Student: Which surface does this minibinder cover on the bacterial molybdopterin synthase sulfur carrier subunit?

The target is: MTQLNLLGPAREAAGIGRVEVSGETVGEILDAAAERYGTEFARVLARSQVWVNSEPASRDSRVGPQDEVSVLPPVSGGCAEEPSVRSSIA

The starting binder, 88 residues long, is: SQRTIVRKLRSWVEESMAELTAIVNDTIAKGEAPQTLATFKQLAGELVTFIEKSIAKNKLSKKHRQKLLDLRAWVIRESGKLLKKLLQ

A model of the two together, with the target as the first chain:
């Protein structure tokens, strides 16, 4: 089990900021999270940087139980003309 | 590499601050305020916290460490300006 740290819009889409996910690579962790949290989360994830511990990582990066995978999405709102700030505010 | 760490973190932080600025300005234009304050504080705090984590957990040269400290200071200053706008 690897710790997944979800920031900003990724936290909003998943409804949780930290969760343990099974997988041997970053890609496996992210795929499992996308399946668990659904289409909106997957779209946010696609726009995100992914880091392992405190270094940028790729989907091929291997991970273990002492590692933390962090999802760093852009703060969403600049591209959409829908500035309803979001369920996260309400 | 340390250069890659600084570059990627700066990119994320700068883009996020621009989007926070847009959200704050839009909220003010619509006359919406108190709920945006809580979301703003959380997002700004996450930016600062992740910069601090990167400084603490990476063995950065003095030069690269200073760049991240400057980025953190910039976020604090810019978020302070935005907070003043929300509180009027």
């Amino acid at each position: 089990m690897t710790q997944l740290n979800l920031l900003g819009p990724a936290r909003e889409a998943a409804g949780i900021g930290r969760v343990e996910v099974s997988g041997e690579t970053v890609g496996e962790i992210l795929d499992a999270a996308a399946e668990r949290y659904g289409t909106e989360f997957a779209r946010v994830l696609a726009r995100s940087q992914v880091w392992v511990n405190s270094e940028p990582a790729s989907r091929d990066s291997r991970v273990g139980p002492q590692d933390e995978v962090s999802v760093l999405p852009p703060v969403s709102g600049g591209c959409a003309e829908e500035p309803s700030v979001r369920s996260s505010i309400a | 590499s340390q250069r890659t760490i600084v570059r990627k973190l700066r990119s994320w932080v700068e883009e996020s601050m621009a989007e926070l600025t847009a959200i704050v300005n839009d909220t003010i234009a619509k006359g919406e305020a108190p709920q945006t304050l809580a979301t703003f504080k959380q997002l700004a705090g996450e930016l600062v916290t992740f910069i601090e984590k990167s400084i603490a957990k990476n063995k950065l040269s003095k030069k690269h460490r200073q760049k991240l400290l400057d980025l953190r200071a910039w976020v604090i200053r810019e978020s302070g300006k935005l907070l003043k706008k929300l509180l009027q």

Tutor: Two binder helices lie across the target's strands around L7, W51 and L72, reaching the loop at V75 and the helix at R11. All structures and rankings here are computed predictions, with no laboratory measurement behind them. Each design is compared with the baseline, the best one so far.

Student: What happens with E to M at position 19 plus K to Y at position 53?

Tutor: That design ranks far lower, so the start remains the baseline. Binder E19 normally touches target V75 and hydrogen-bonds to the S76 backbone, while binder K53 forms a salt bridge with target E68. Both charges go, but the variant cannot be placed reliably, and the mutations' effects cannot be separated here.

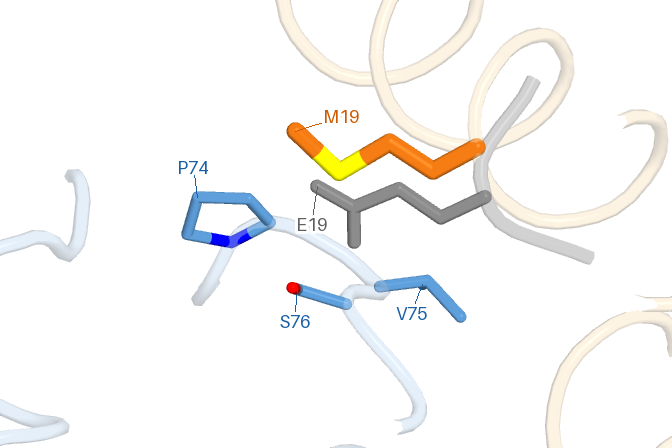
E to M at position 19, with the old side chain gray, the new one orange, and target P74, V75 and S76 blue. In every panel, a dashed line is a polar contact in that particular model; only those that persist from model to model count as bonds in the text.

Student: And T to R at position 39?

Tutor: Computed binding goes up sharply. Threonine, on the second helix, has no consistent target partner, whereas arginine lies against target E12 and forms a salt bridge. Its length and positive charge probably let it reach this acidic spot. This becomes the baseline.

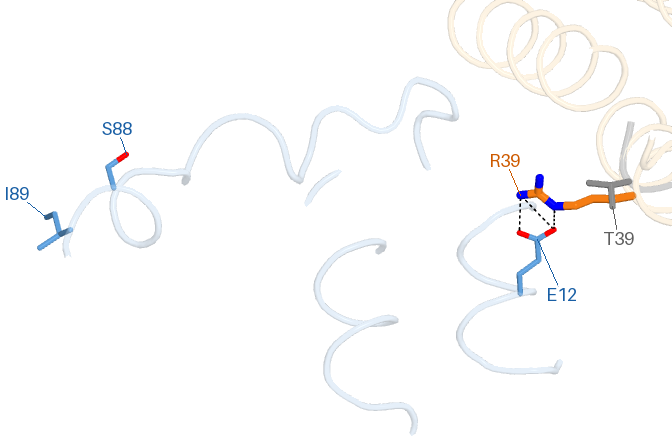
T to R at position 39, with target E12, S88 and I89.

Student: How does S to H at position 54 fare?

Tutor: It ranks far worse and is dropped. The binder's serine only grazes target W51 and S54. Histidine presses against both and hydrogen-bonds to the target's N53 backbone. Those added contacts don't explain the result, though the ring may be awkward to accommodate.

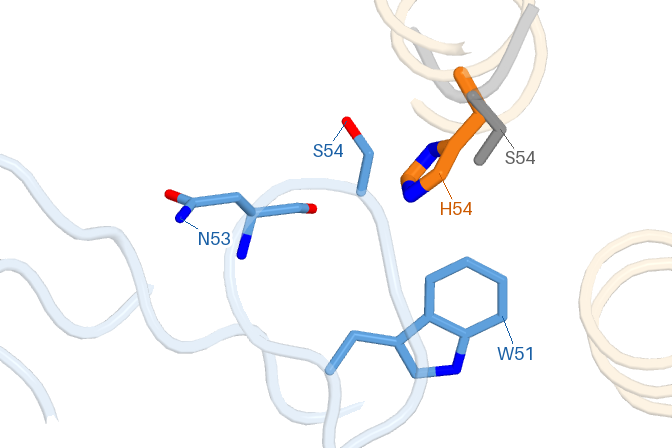
S to H at position 54, with target W51, N53 and S54.

Student: What about E to M at position 19 alone?

Tutor: It is predicted to bind much worse, so the baseline stands. Glutamate, on the first helix, rests against target V75 and S76; methionine meets V75, G77 and P83 instead. Binder L43 also gains contact with target V75. A long nonpolar chain may favor a less suitable arrangement of this loop.

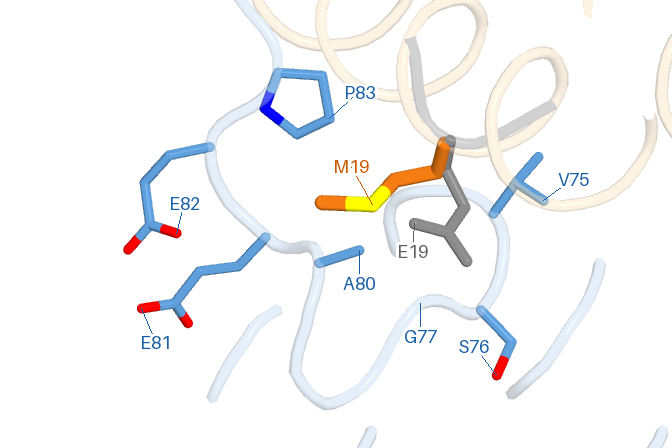
E to M at position 19 near target V75, S76, G77 and P83, with the old binder overlaid on the new pose.

Student: What does L to P at position 43 do?

Tutor: The design ranks lower, and leucine stays. Contact at this position moves from target G8 to V75, and binder R39 loses its salt bridge with target E12. Proline lacks the backbone NH used in helical hydrogen bonds, so it may distort the second helix, outweighing new contacts from binder S16 and L47 to target V75.

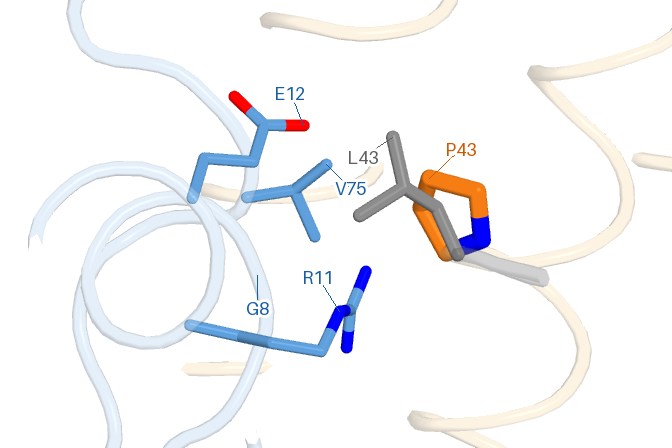
L to P at position 43, with target G8, R11, E12 and V75.

Student: Suppose W to L at position 12 comes with S to G at position 16?

Tutor: Computed binding goes down steeply, and neither is kept. Binder W12 covers target L7 and L72 and hydrogen-bonds to the P73 backbone, while binder S16 touches target V75. No dependable arrangement emerges for the variant. Leucine lacks tryptophan's broad ring and side-chain NH, and glycine tends to loosen helices, so either could be responsible.

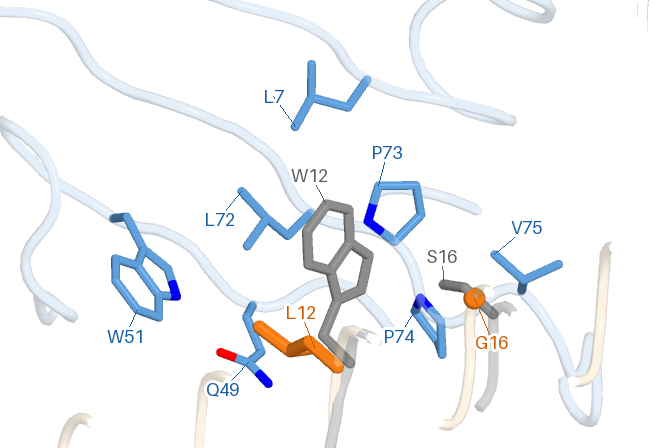
W to L at position 12 and S to G at position 16, overlaid on the earlier pose, with target L7, L72, P73 and V75.

Student: And E to S at position 15 with K to L at position 53?

Tutor: The pair ranks worse and is set aside. Serine gives up glutamate's contact with target P74. Leucine just brushes target S54, losing lysine's salt bridge to target E68 along with its proximity to the like-charged target R18. Either lost attraction could matter.

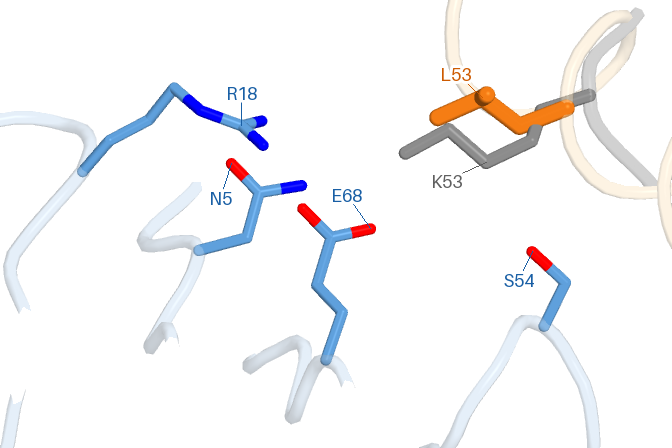
K to L at position 53, with target N5, R18, S54 and E68.

Student: How about L to F at position 9?

Tutor: It ranks far lower, so leucine remains. Binder L9 nestles against target W51 from the first helix. With phenylalanine, the binder's placement is too uncertain to read contacts from. Both are hydrophobic, which suggests that the larger, rigid ring fits poorly.

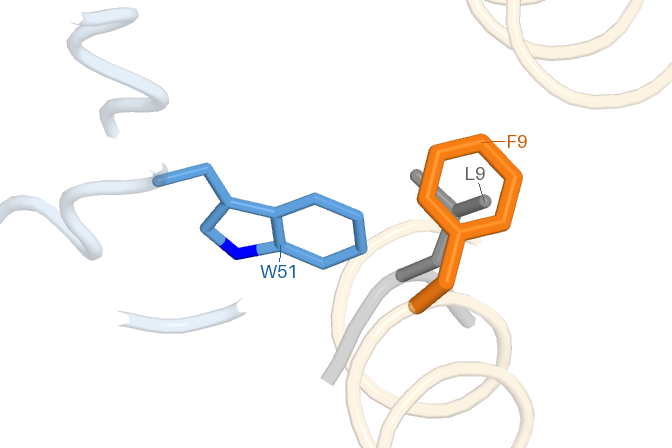
L to F at position 9, with target W51.

Student: What follows from F to M at position 50?

Tutor: The design is predicted to bind worse and is not carried forward. Phenylalanine spans target L7, W51, S70 and L72, while methionine retains only W51 and L72. A flexible chain probably covers these strands less fully than a flat ring.

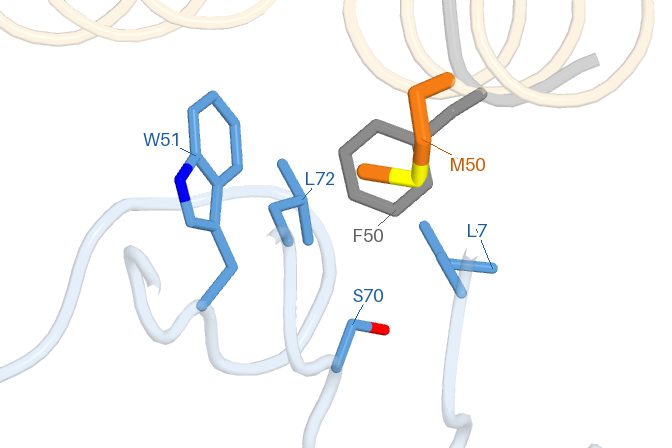
F to M at position 50, with target L7, W51, S70 and L72.

Student: And R to H at position 39?

Tutor: That ranks much worse, so arginine stays. Histidine hydrogen-bonds to target E12, but the salt bridge and close packing disappear. Being shorter and mostly uncharged, it seems to lack what threonine also lacks here.

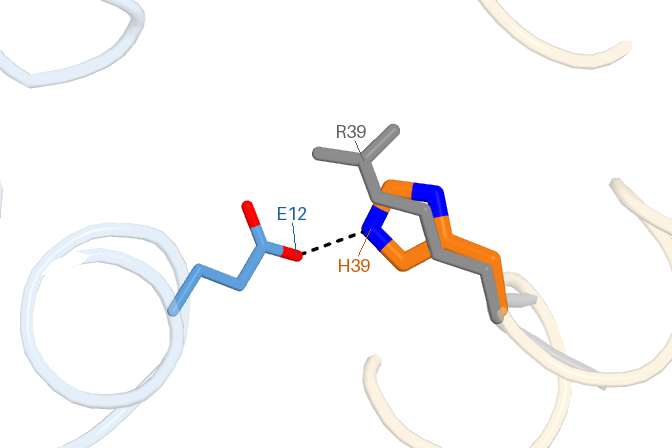
R to H at position 39 near target E12, with the old binder overlaid on the new pose.

Student: What about E to Q at position 46?

Tutor: Computed binding goes down a long way, and glutamate is retained. Glutamine preserves the contact with target L7 and the hydrogen bond to the G8 backbone, but loses the salt bridge to target R11. Binder Q42 also loses its hydrogen bond to that arginine. With shape nearly unchanged, charge is the likely cause.

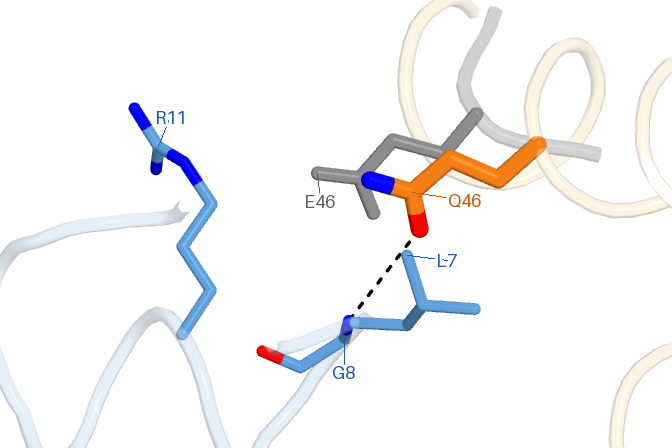
E to Q at position 46, with target L7, G8 and R11.

Student: How does S to V at position 54 compare?

Tutor: It ranks higher and becomes the baseline, alongside R39. Serine's glancing contacts give way to firm packing against target W51. A compact nonpolar side chain seems to suit that ring's surroundings better than either small, polar serine or bulky histidine.

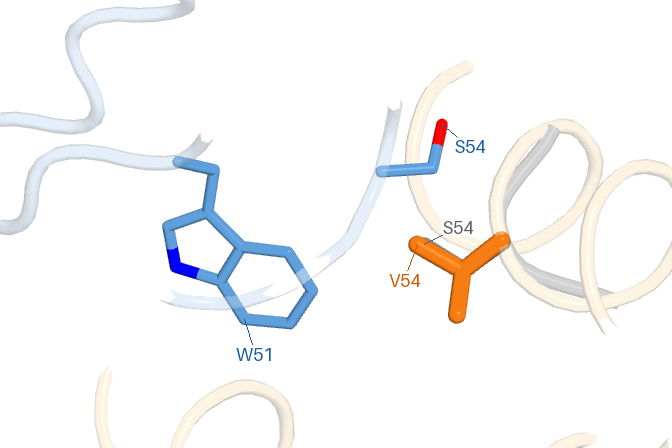
S to V at position 54, with target W51 and S54.

Student: And F to V at position 50?

Tutor: This one ranks lower, leaving phenylalanine in place. Valine scarcely reaches target L7 and L72 and loses W51 and S70 altogether. As with methionine, reduced coverage of the strands is a plausible reason.

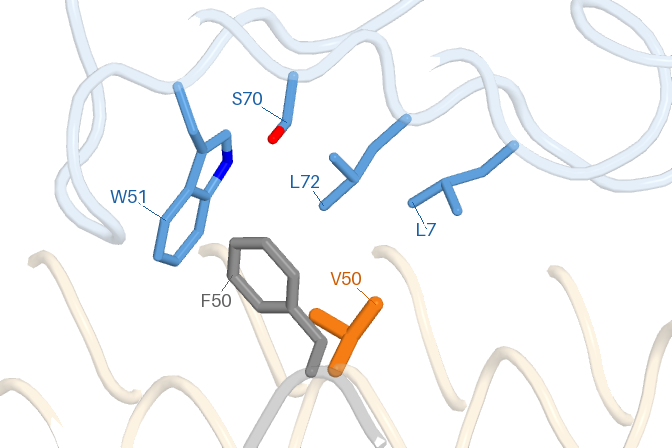
F to V at position 50, with target L7, W51, S70 and L72.

Student: What happens with E to G at position 19 plus Q to R at position 42?

Tutor: The design is predicted to bind better, and both mutations join the baseline. Glycine only skims target V75, S76 and G77, but binder S16 gains a hydrogen bond to the V75 backbone. Arginine replaces glutamine's hydrogen bond and packing with target R11 by a close approach of like charges, which doesn't explain a gain. Perhaps less bulk at position 19 lets the loop settle, but neither mutation can be credited alone.

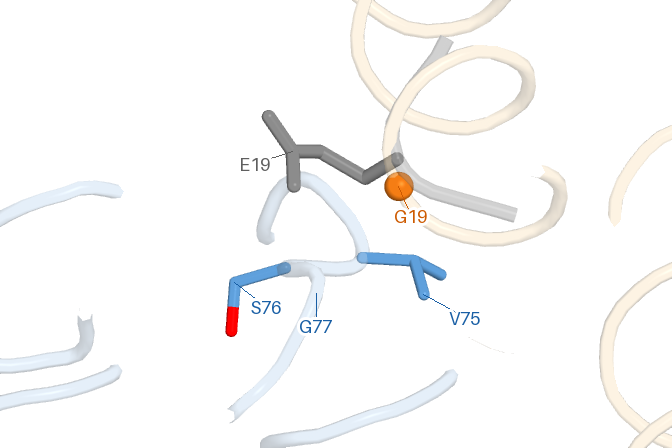
E to G at position 19, with target V75, S76 and G77.

Student: What does I to M at position 23 change?

Tutor: It ranks about the same, so the baseline holds. Isoleucine sits against target G77, while methionine lightly touches G77 and G78, and binder D26 picks up contact with target G78. These small shifts may offset each other.

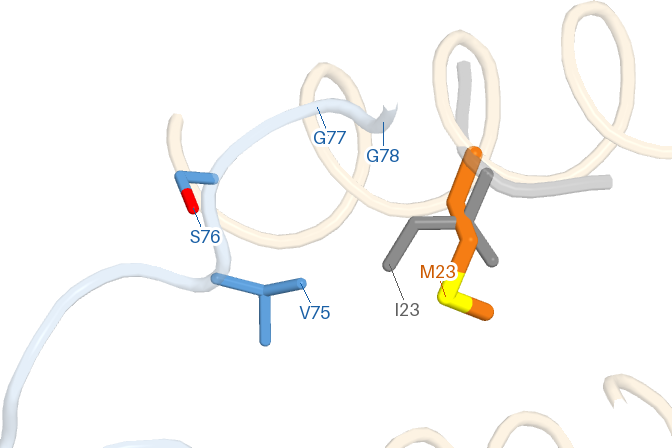
I to M at position 23, with target V75, S76, G77 and G78.

Student: And I to F at position 5 with L to N at position 43?

Tutor: Computed binding goes down, and neither is adopted. Phenylalanine keeps isoleucine's contact with target W51 and adds P56. Asparagine keeps leucine's contact with target V75, loses G8 and hydrogen-bonds to E12. Crowding at position 5 or partly burying a polar group at 43 could be the cost.

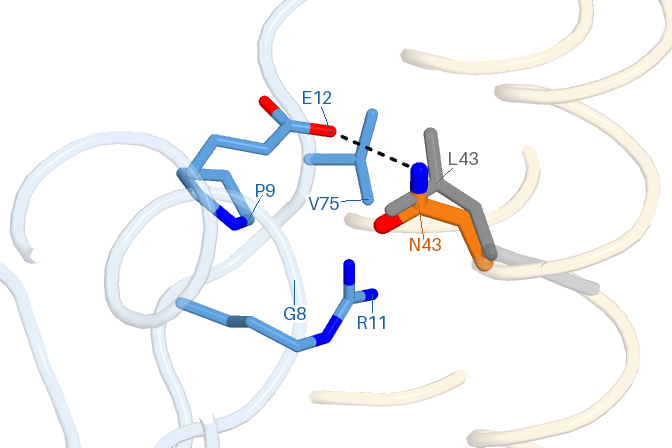
L to N at position 43, with target G8, E12 and V75.

Student: Which design is best overall?

Tutor: The one with T to R at position 39, S to V at position 54, E to G at position 19 and Q to R at position 42. It ranks far higher than the start, with a confidently predicted interface.

Its sequence is: SQRTIVRKLRSWVEESMAGLTAIVNDTIAKGEAPQTLARFKRLAGELVTFIEKVIAKNKLSKKHRQKLLDLRAWVIRESGKLLKKLLQ

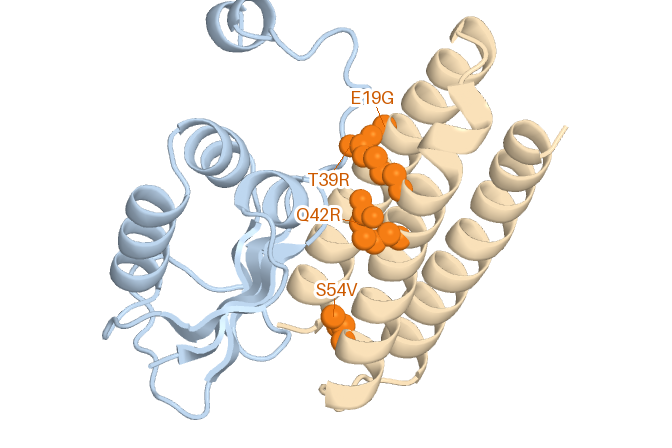
The final complex, with the target pale blue, the binder pale orange, and side chains that differ from the start as orange spheres.

Student: So what does this target want from a binder?

Tutor: The predictions favor a closely fitted hydrophobic center: binder rings W12 and F50 over target L7 and L72, with aliphatic I5, L9 and V54 around target W51. Beside it, they favor a long positive side chain at 39 for target E12 and a negative one at 46, although its salt bridge to target R11 is absent from the final model. Glycine at 19, arginine at 42 and lysine at 53, like tryptophan at 12, have support only from paired mutations. The predictions disfavor methionine at 19, proline at 43, phenylalanine at 9, histidine at 39 or 54, and replacing the ring at 50 with methionine or valine.